# Nanobody designs against a RelE/ParE family toxin

The nanobody covered a surface made of the target's N-terminal strand and the largely hydrophobic faces of the helices beside it. The target was a bacterial RelE/ParE family toxin from a type II toxin-antitoxin system.

Target sequence: MQVTIQLLSSAINDLLDARRFYEQQRNGLGAYFFDSIFADIDKLTLYAGCHPKYFGYYRMLAKKFPYAIYYKMNDTSVAVVWRILDMRRSPYKIKQLLP

Starting nanobody: EVQLVESGGGVVQPGGSLRLSCAASGFTFSKYNMYWYRQAAGIERELIASILSAGPAYYVKSVKGRFTISRDNSENTMYLQMNSLRAEDTGLYYCAKTDPGILYLGGGPLEGYDYWGQGTLVTVSS

Computed backbone of the complex, before any changes:
């Protein structure tokens, strides 16, 4: 059974903020960031529930950017993405963003 | 009150192109993530593409590179440009929306969408 991937508004806003950050550094980098992260998240259709947990969330590492995708499983068939965060933040700060 | 109306379907030869439209009314279109689904005869509806309210788009593998989703918030309309059409693209094409704070990547359960259009038929025949 294929896993449904749902992003919460917090995760959507994380993506939009990061896209703006990268686009300000270089024209087109924000779009590249988006495409890369979407490709990473799409892997959850096959691999949701297989990642190690941190702070009570599954954590999947992005392939091309220093970001992590934090999600929970709602049922065995829905992966709910709560945050998409820069891994260069301190662990304490990351924990504060994960309720 | 909320309406989604698809148009632009038709009969086309393999390799051809079509452009679908989804006219929206009854809600603040610019705030919503929007979706294109298709349904072949005897098969469940399947996601084709989605577009965030902010503009970035997602495509399933079978259409990536061939289809382009876009939106015109001033006209409350979403589009699907379909190029390099294949026989397996034949089906009834629907547009749909969710709540503004929800994004289904790779599609969601059909009951998770607030509203659906009536569909527009695309036939790709040799």
């Amino acid at each position: 059974m294929q896993v449904t991937i749902q992003l919460l508004s917090s995760a959507i806003n994380d993506l939009l903020d990061a896209r703006r950050f990268y686009e300000q550094q270089r024209n087109g980098l924000g779009a590249y960031f988006f495409d890369s992260i979407f490709a990473d998240i799409d892997k959850l259709t096959l691999y949701a529930g297989c990642h190690p947990k941190y702070f009570g969330y599954y954590r999947m590492l992005a392939k091309k950017f220093p970001y992590a995708i934090y999600y929970k499983m709602n049922d065995t068939s829905v992966a709910v993405v709560w945050r998409i965060l820069d891994m260069r933040r301190s662990p304490y700060k990351i924990k504060q963003l994960l309720p | 009150e909320v309406q989604l109306v698809e148009s632009g379907g038709g009969v086309v030869q393999p390799g051809g192109s079509l452009r679908l439209s989804c006219a929206a009314s009854g809600f603040t279109f610019s705030k919503y993530n929007m979706y294109w689904y298709r349904q072949a005869a005897g098969i469940e509806r399947e996601l084709i593409a989605s577009i965030l309210s902010a503009g970035p788009a997602y495509y399933v593998k079978s259409v990536k590179g061939r289809f382009t989703i876009s939106r015109d918030n001033s006209e409350n309309t979403m589009y699907l440009q379909m190029n390099s059409l294949r026989a397996e693209d034949t089906g009834l094409y629907y547009c749909a929306k969710t709540d503004p704070g929800i994004l289904y990547l790779g599609g969601g359960p059909l009951e998770g969408y607030d509203y659906w259009g009536q569909g527009t038929l695309v036939t790709v025949s040799s």

The structures were computed, and each change was judged from the predicted interface, with nothing measured. Numbering is sequential along each chain and follows no antibody scheme.

At the start, the binder's CDR3 lay along the strand, with Gly101, Leu103 and Leu105 forming backbone hydrogen bonds to target Ser9, Leu7 and Ile5, respectively. CDR2 covered target Leu16, Arg19, Phe34 and Asp42 on the helices. Each design changed the best binder so far, called the parent.

Design 1. K31S/G101N/Y104L changed Lys31, which had no stable contact, Gly101, bonded to target Ser9, and Tyr104, which rested on target Thr4 and Gln6. It came out ahead in the prediction and became the parent. Asn101 kept the backbone bond, Leu104 touched only Gln6, and Ser31 made no lasting contact. Elsewhere, binder Lys64 gained a salt bridge to target Asp35 and Pro109 a backbone bond to target Thr4, while Leu52 left target Phe34. The new polar contacts may have helped, but no single change could be credited.

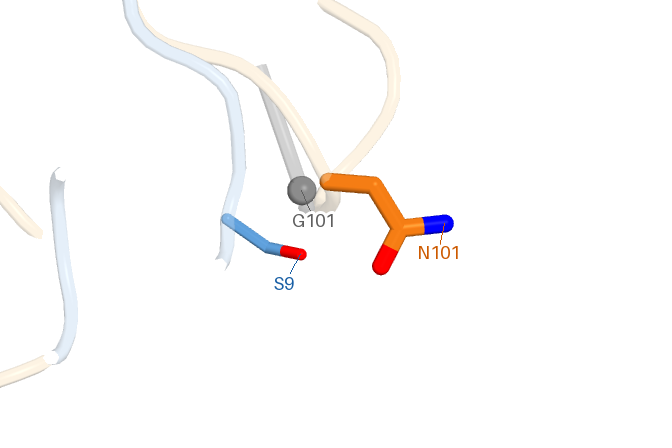
G101N beside target Ser9, with the old side chain gray, the new one orange and the target blue. These views use one predicted model apiece and draw its polar contacts as dashes; the description keeps to bonds found in a majority of the models.

Design 2. N101D/I102G/G108S altered Asn101, paired with target Ser9, Ile102, against target Gln6, and Gly108, which grazed target Gln2, Val3 and Thr4. The design fell far behind and could not be placed reliably on the target. Glycine at 102 may have loosened the paired stretch of CDR3.

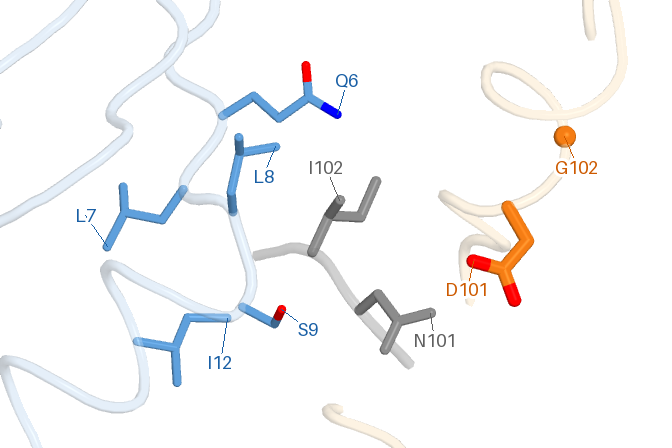
N101D/I102G overlaid on the parent's pose, near target Gln6 and Ser9.

Design 3. L103S/G107T/P109Y replaced Leu103, which lay against target Leu7, Ile12 and Phe38, Gly107, lightly touching target Gln2 and Val3, and Pro109, bonded to target Thr4. The prediction put it far behind, with no dependable complex. Small, polar serine was probably a poor partner for that hydrophobic patch.

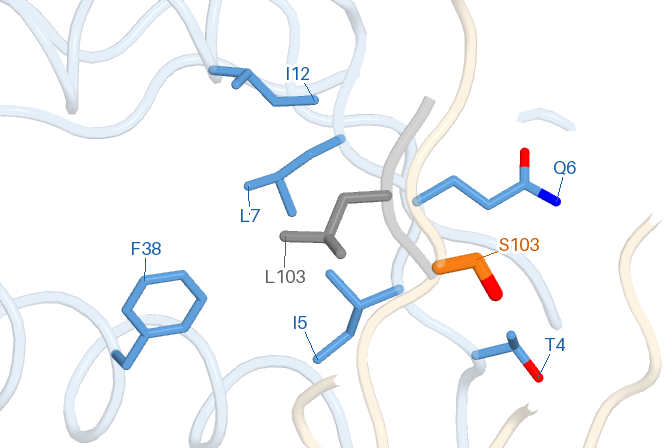
L103S with target Leu7, Ile12 and Phe38.

Design 4. In Y58N/I102T/L103M, the outgoing Tyr58 had covered target Phe38 and hydrogen-bonded to target Asp42, while Ile102 met target Gln6 and Leu103 the hydrophobic patch. This came out far behind, its placement uncertain. Asparagine has neither tyrosine's ring nor its reach, though either CDR3 change could also have been responsible.

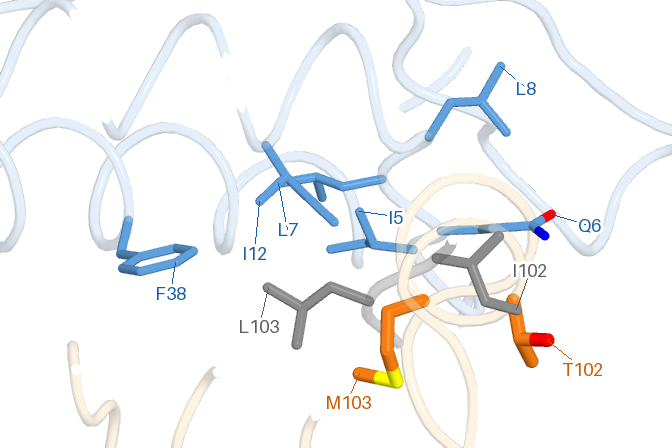
L103M/I102T overlaid on the parent's pose, near target Gln6, Leu7 and Phe38.

Design 5. L104Y/G107H/D114F changed Leu104, on target Gln6, Gly107, near target Gln2 and Val3, and Asp114, which had no consistent contact. It moved far ahead and was carried forward. The restored Tyr104 covered target Thr4 as well as Gln6, His107 only brushed the target, and Phe114 made no stable contact. The broader ring at 104 may have contributed, but the contacts did not explain so large a gain.

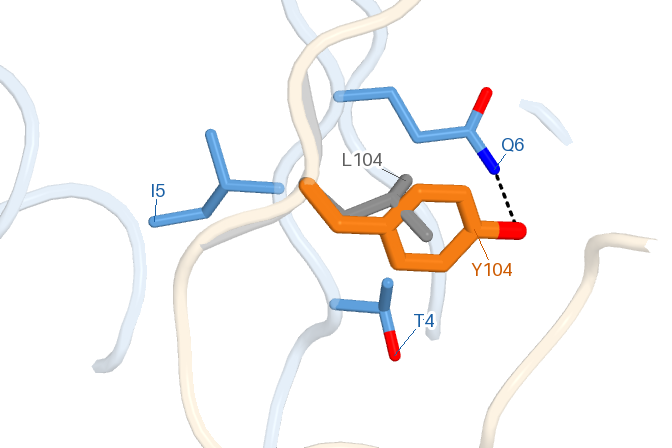
L104Y with target Thr4, Ile5 and Gln6.

Design 6. L105V/G108R/E111D replaced Leu105, seated against target Ile5, Leu7 and Phe38, Gly108, now backbone-bonded to target Thr4, and Glu111, on target Val78. It came out behind the parent. Val105 kept the strand pairing but traded target Leu7 for Ile41, Arg108 lost the Thr4 bond, and the shorter Asp111 left Val78. Any of these losses could have mattered.

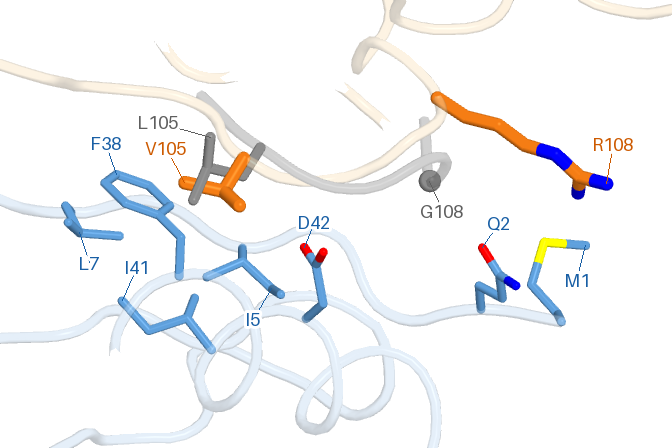
L105V/G108R with target Gln2, Ile5, Leu7, Phe38 and Ile41.

Design 7. A54P/A57D/Y58L altered CDR2, where Ala54 touched target Leu16, Ala57 grazed target Phe34, and Tyr58 engaged target Phe38 and Asp42. The result was far behind, without a reliable binding position. Leucine's side chain cannot hydrogen-bond to Asp42, and binder Asp57 added negative charge near an acidic helix, both plausible costs.

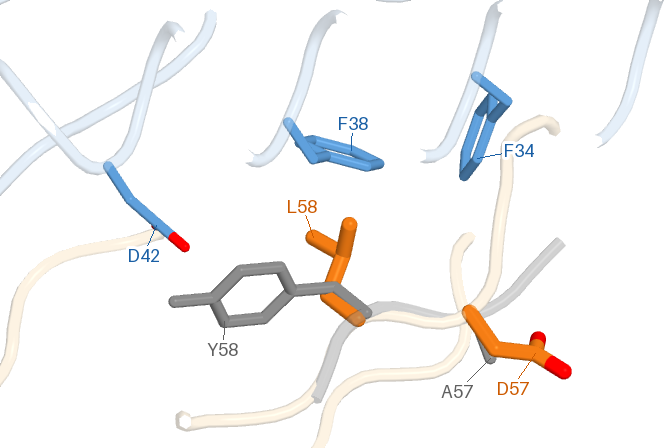
Y58L/A57D overlaid on the parent's pose, near target Phe34, Phe38 and Asp42.

Design 8. N33I/I102W/L103M changed Asn33 in CDR1, which just reached target Ile12, along with Ile102 on target Gln6 and Leu103 in the hydrophobic patch. It landed far behind, and the complex was uncertain. Bulky tryptophan or flexible methionine may have disturbed the fit along the strand.

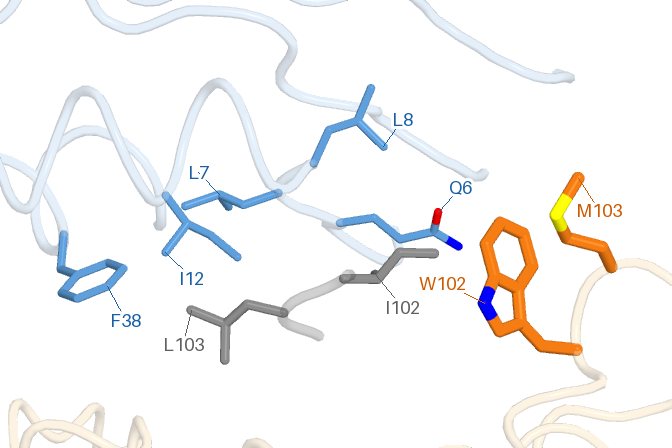
L103M/I102W overlaid on the parent's pose, near target Gln6, Leu7 and Ile12.

Design 9. Y58K/L105F/H107D replaced Tyr58 and Leu105, which both leaned on target Phe38, and His107, beside target Gln2 and Val3. The prediction left it far behind, with no trustworthy placement. Lysine could in principle pair with target Asp42 but offered no ring, and phenylalanine may have crowded position 105.

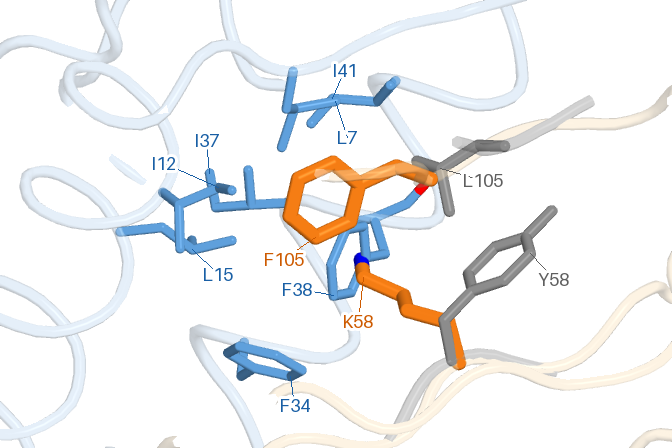
L105F/Y58K overlaid on the parent's pose, near target Leu7, Phe38 and Ile41.

Design 10. Y58V/L103H/G108D changed Tyr58, bonded to target Asp42, Leu103, in the hydrophobic patch, and Gly108, bonded to target Thr4. It finished far behind, its position unresolved. Polar histidine among nonpolar groups and a valine unable to bond to Asp42 were likely liabilities.

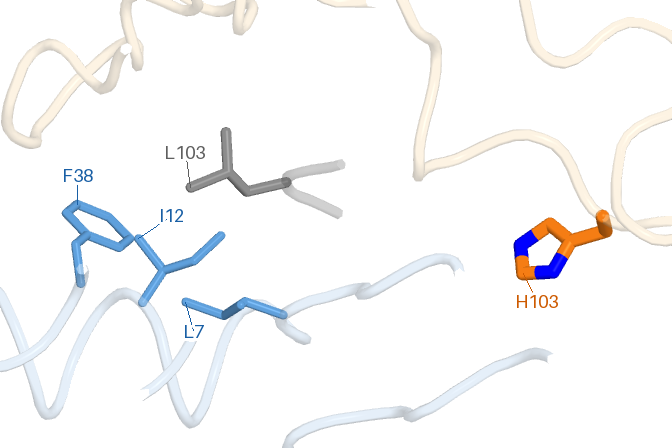
L103H overlaid on the parent's pose, near target Leu7, Ile12 and Phe38.

Design 11. A54Y/P56M/Y58R replaced Ala54, on target Leu16, Pro56, against target Leu16, Arg19 and Phe34, and Tyr58, on target Phe38 and Asp42. The design trailed far behind and gave no reliable complex. Longer side chains may have kept CDR2 from lying close to the helices.

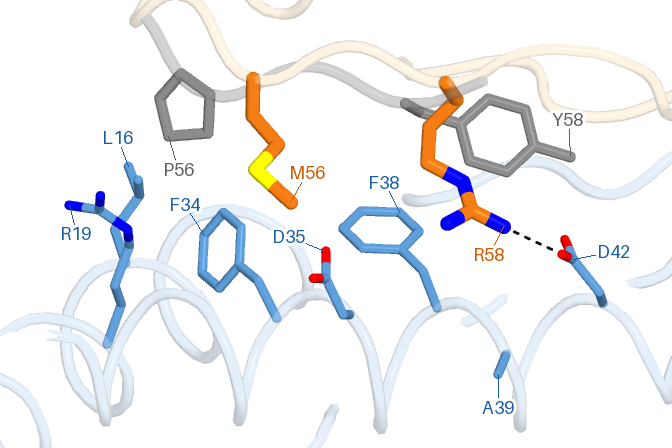
P56M/Y58R with target Leu16, Arg19, Phe34, Phe38 and Asp42.

Design 12. P56G/H107G/G108S removed the Pro56 ring from target Leu16, Arg19 and Phe34, and changed His107 and Gly108 beside the target's N-terminus. It came out about level, and the parent was kept. Gly56 only skimmed Arg19 and Phe34, but the backbones of binder Ala54 and Gly55 gained hydrogen bonds to Arg19, perhaps offsetting the lost packing. Gly107 touched the target lightly, and Ser108 preserved the backbone bond to target Thr4.

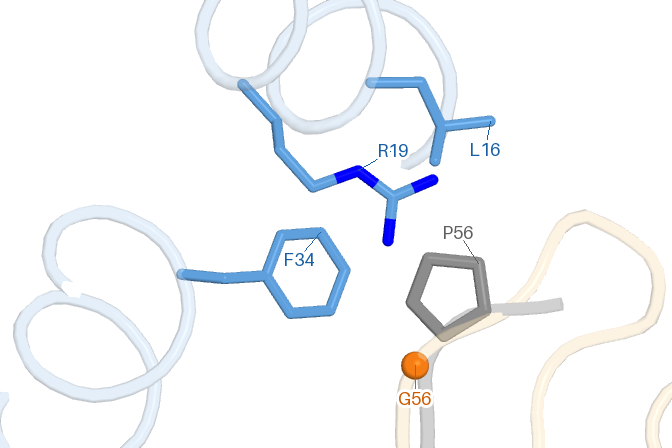
P56G with target Leu16, Arg19 and Phe34.

Design 13. I102L/Y104L/H107L put leucine in place of Ile102, on target Gln6, Tyr104, on target Thr4 and Gln6, and the peripheral His107. It dropped far behind, with no dependable placement. An earlier parent had accommodated Leu104, so losing isoleucine's strand-favoring branched shape at 102 was a plausible, though unisolated, cause.

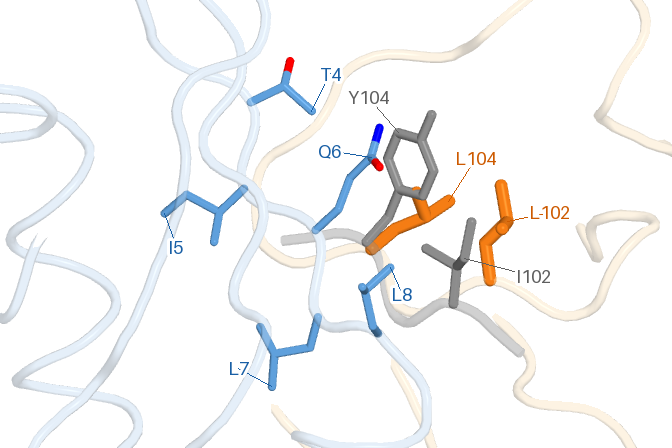
I102L/Y104L overlaid on the parent's pose, near target Thr4 and Gln6.

Design 14. I102T/L103I/L105T changed Ile102, against target Gln6, and Leu103 and Leu105, which both touched target Leu7 and Phe38. The prediction placed it far behind and left the complex in doubt. Threonine at 105 brought a hydroxyl to a nonpolar site, and isoleucine may have fitted 103 poorly despite matching leucine's size.

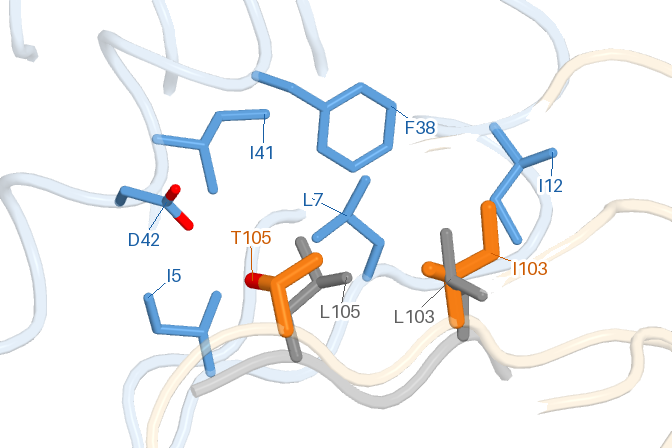
L103I/L105T with target Ile5, Leu7, Ile12 and Phe38.

Design 15. Y58N/Y104T/P109S replaced Tyr58, on target Phe38 and Asp42, Tyr104, on target Thr4 and Gln6, and Pro109, bonded to Thr4. It came out far behind, lacking a clear binding position. Loss of Tyr58 was a likely contributor, since every design without it fared similarly.

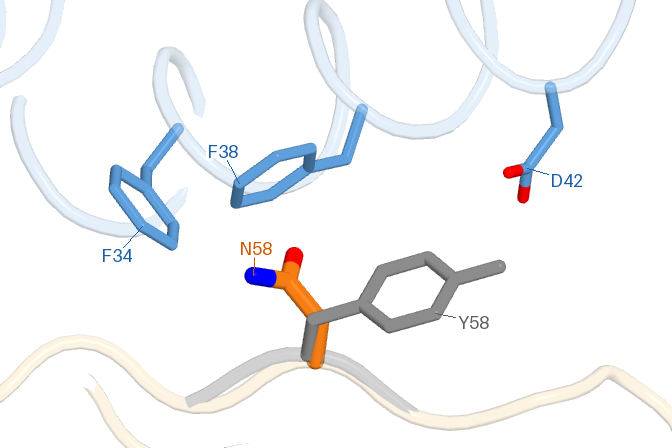
Y58N overlaid on the parent's pose, near target Phe34, Phe38 and Asp42.

Design 16. L52F/N101D/Y104L changed Leu52, then against target Ile12 and Leu16, Asn101, paired with target Ser9, and Tyr104, on target Thr4 and Gln6. It fell far behind. Phe52 added contact with target Phe34, Asp101 kept the backbone bond, and Leu104 touched only Gln6. Meanwhile binder Ala54 left Leu16, Pro56 left Phe34, and Tyr58 lost its hydrogen bond to target Asp42, suggesting that the larger Phe52 displaced its CDR2 neighbors.

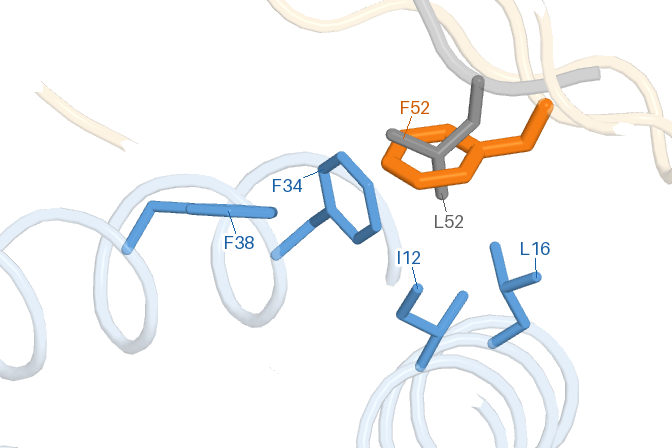
L52F with target Ile12, Leu16, Phe34 and Phe38.

Design 17. Y104N/L105I/H107G replaced Tyr104, on target Thr4 and Gln6, Leu105, against target Ile5, Leu7 and Phe38, and the lightly engaged His107. It came out ahead and was kept. Asn104 hydrogen-bonded to Gln6, Ile105 retained leucine's backbone bond and packing partners, and Gly107 grazed the N-terminus. Binder Ile102 lost its packing against Gln6, as did Leu103 against Leu7. The new hydrogen bond or isoleucine's preference for strands may have outweighed those losses.

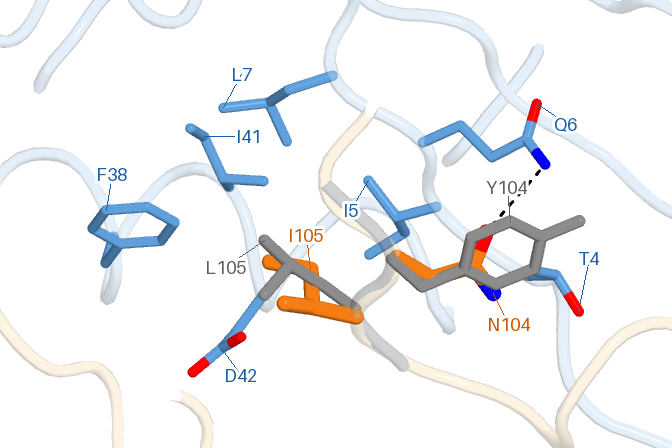
L105I/Y104N with target Ile5, Gln6, Leu7 and Phe38.

Design 17 was the best overall, far ahead of the start and with a confidently predicted interface. It carried K31S/G101N/Y104N/L105I/D114F, position 107 having returned to glycine.

Final nanobody: EVQLVESGGGVVQPGGSLRLSCAASGFTFSSYNMYWYRQAAGIERELIASILSAGPAYYVKSVKGRFTISRDNSENTMYLQMNSLRAEDTGLYYCAKTDPNILNIGGGPLEGYFYWGQGTLVTVSS

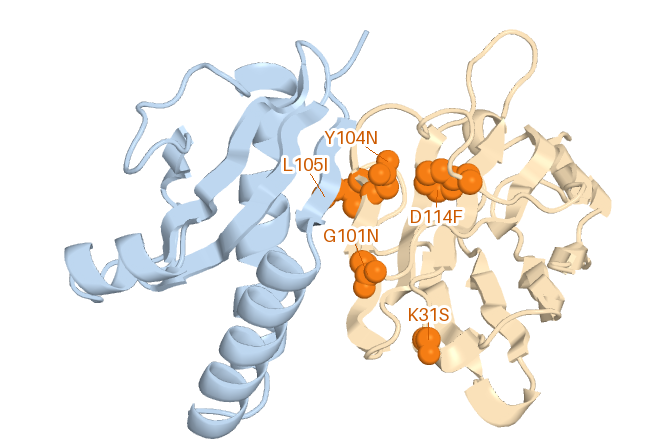
The final complex, with the target pale blue, the binder pale orange and side chains that differ from the start as orange spheres.

The predictions favored a CDR3 whose backbone paired with target Ser9, Leu7 and Ile5 through binder positions 101, 103 and 105. Leucine at 103 and leucine or isoleucine at 105 suited the hydrophobic surface around target Phe38. Position 104 could serve target Gln6 with either a tyrosine ring or an asparagine hydrogen bond, and glycine or serine at 108 preserved the backbone bond to target Thr4. Over the helices, the predictions favored binder Tyr58, which combined packing against Phe38 with a hydrogen bond to target Asp42, supported by Leu52 and compact residues at 54 and 56. Framework Lys64 added a salt bridge to target Asp35.

The predictions disfavored added bulk in CDR2, aspartate at 101, and smaller, polar or aromatic residues at 105. Every design that replaced binder Tyr58, Ile102 or Leu103 fell far behind, even with conservative substitutions. Because changes always came in groups, each of these preferences remained an inference.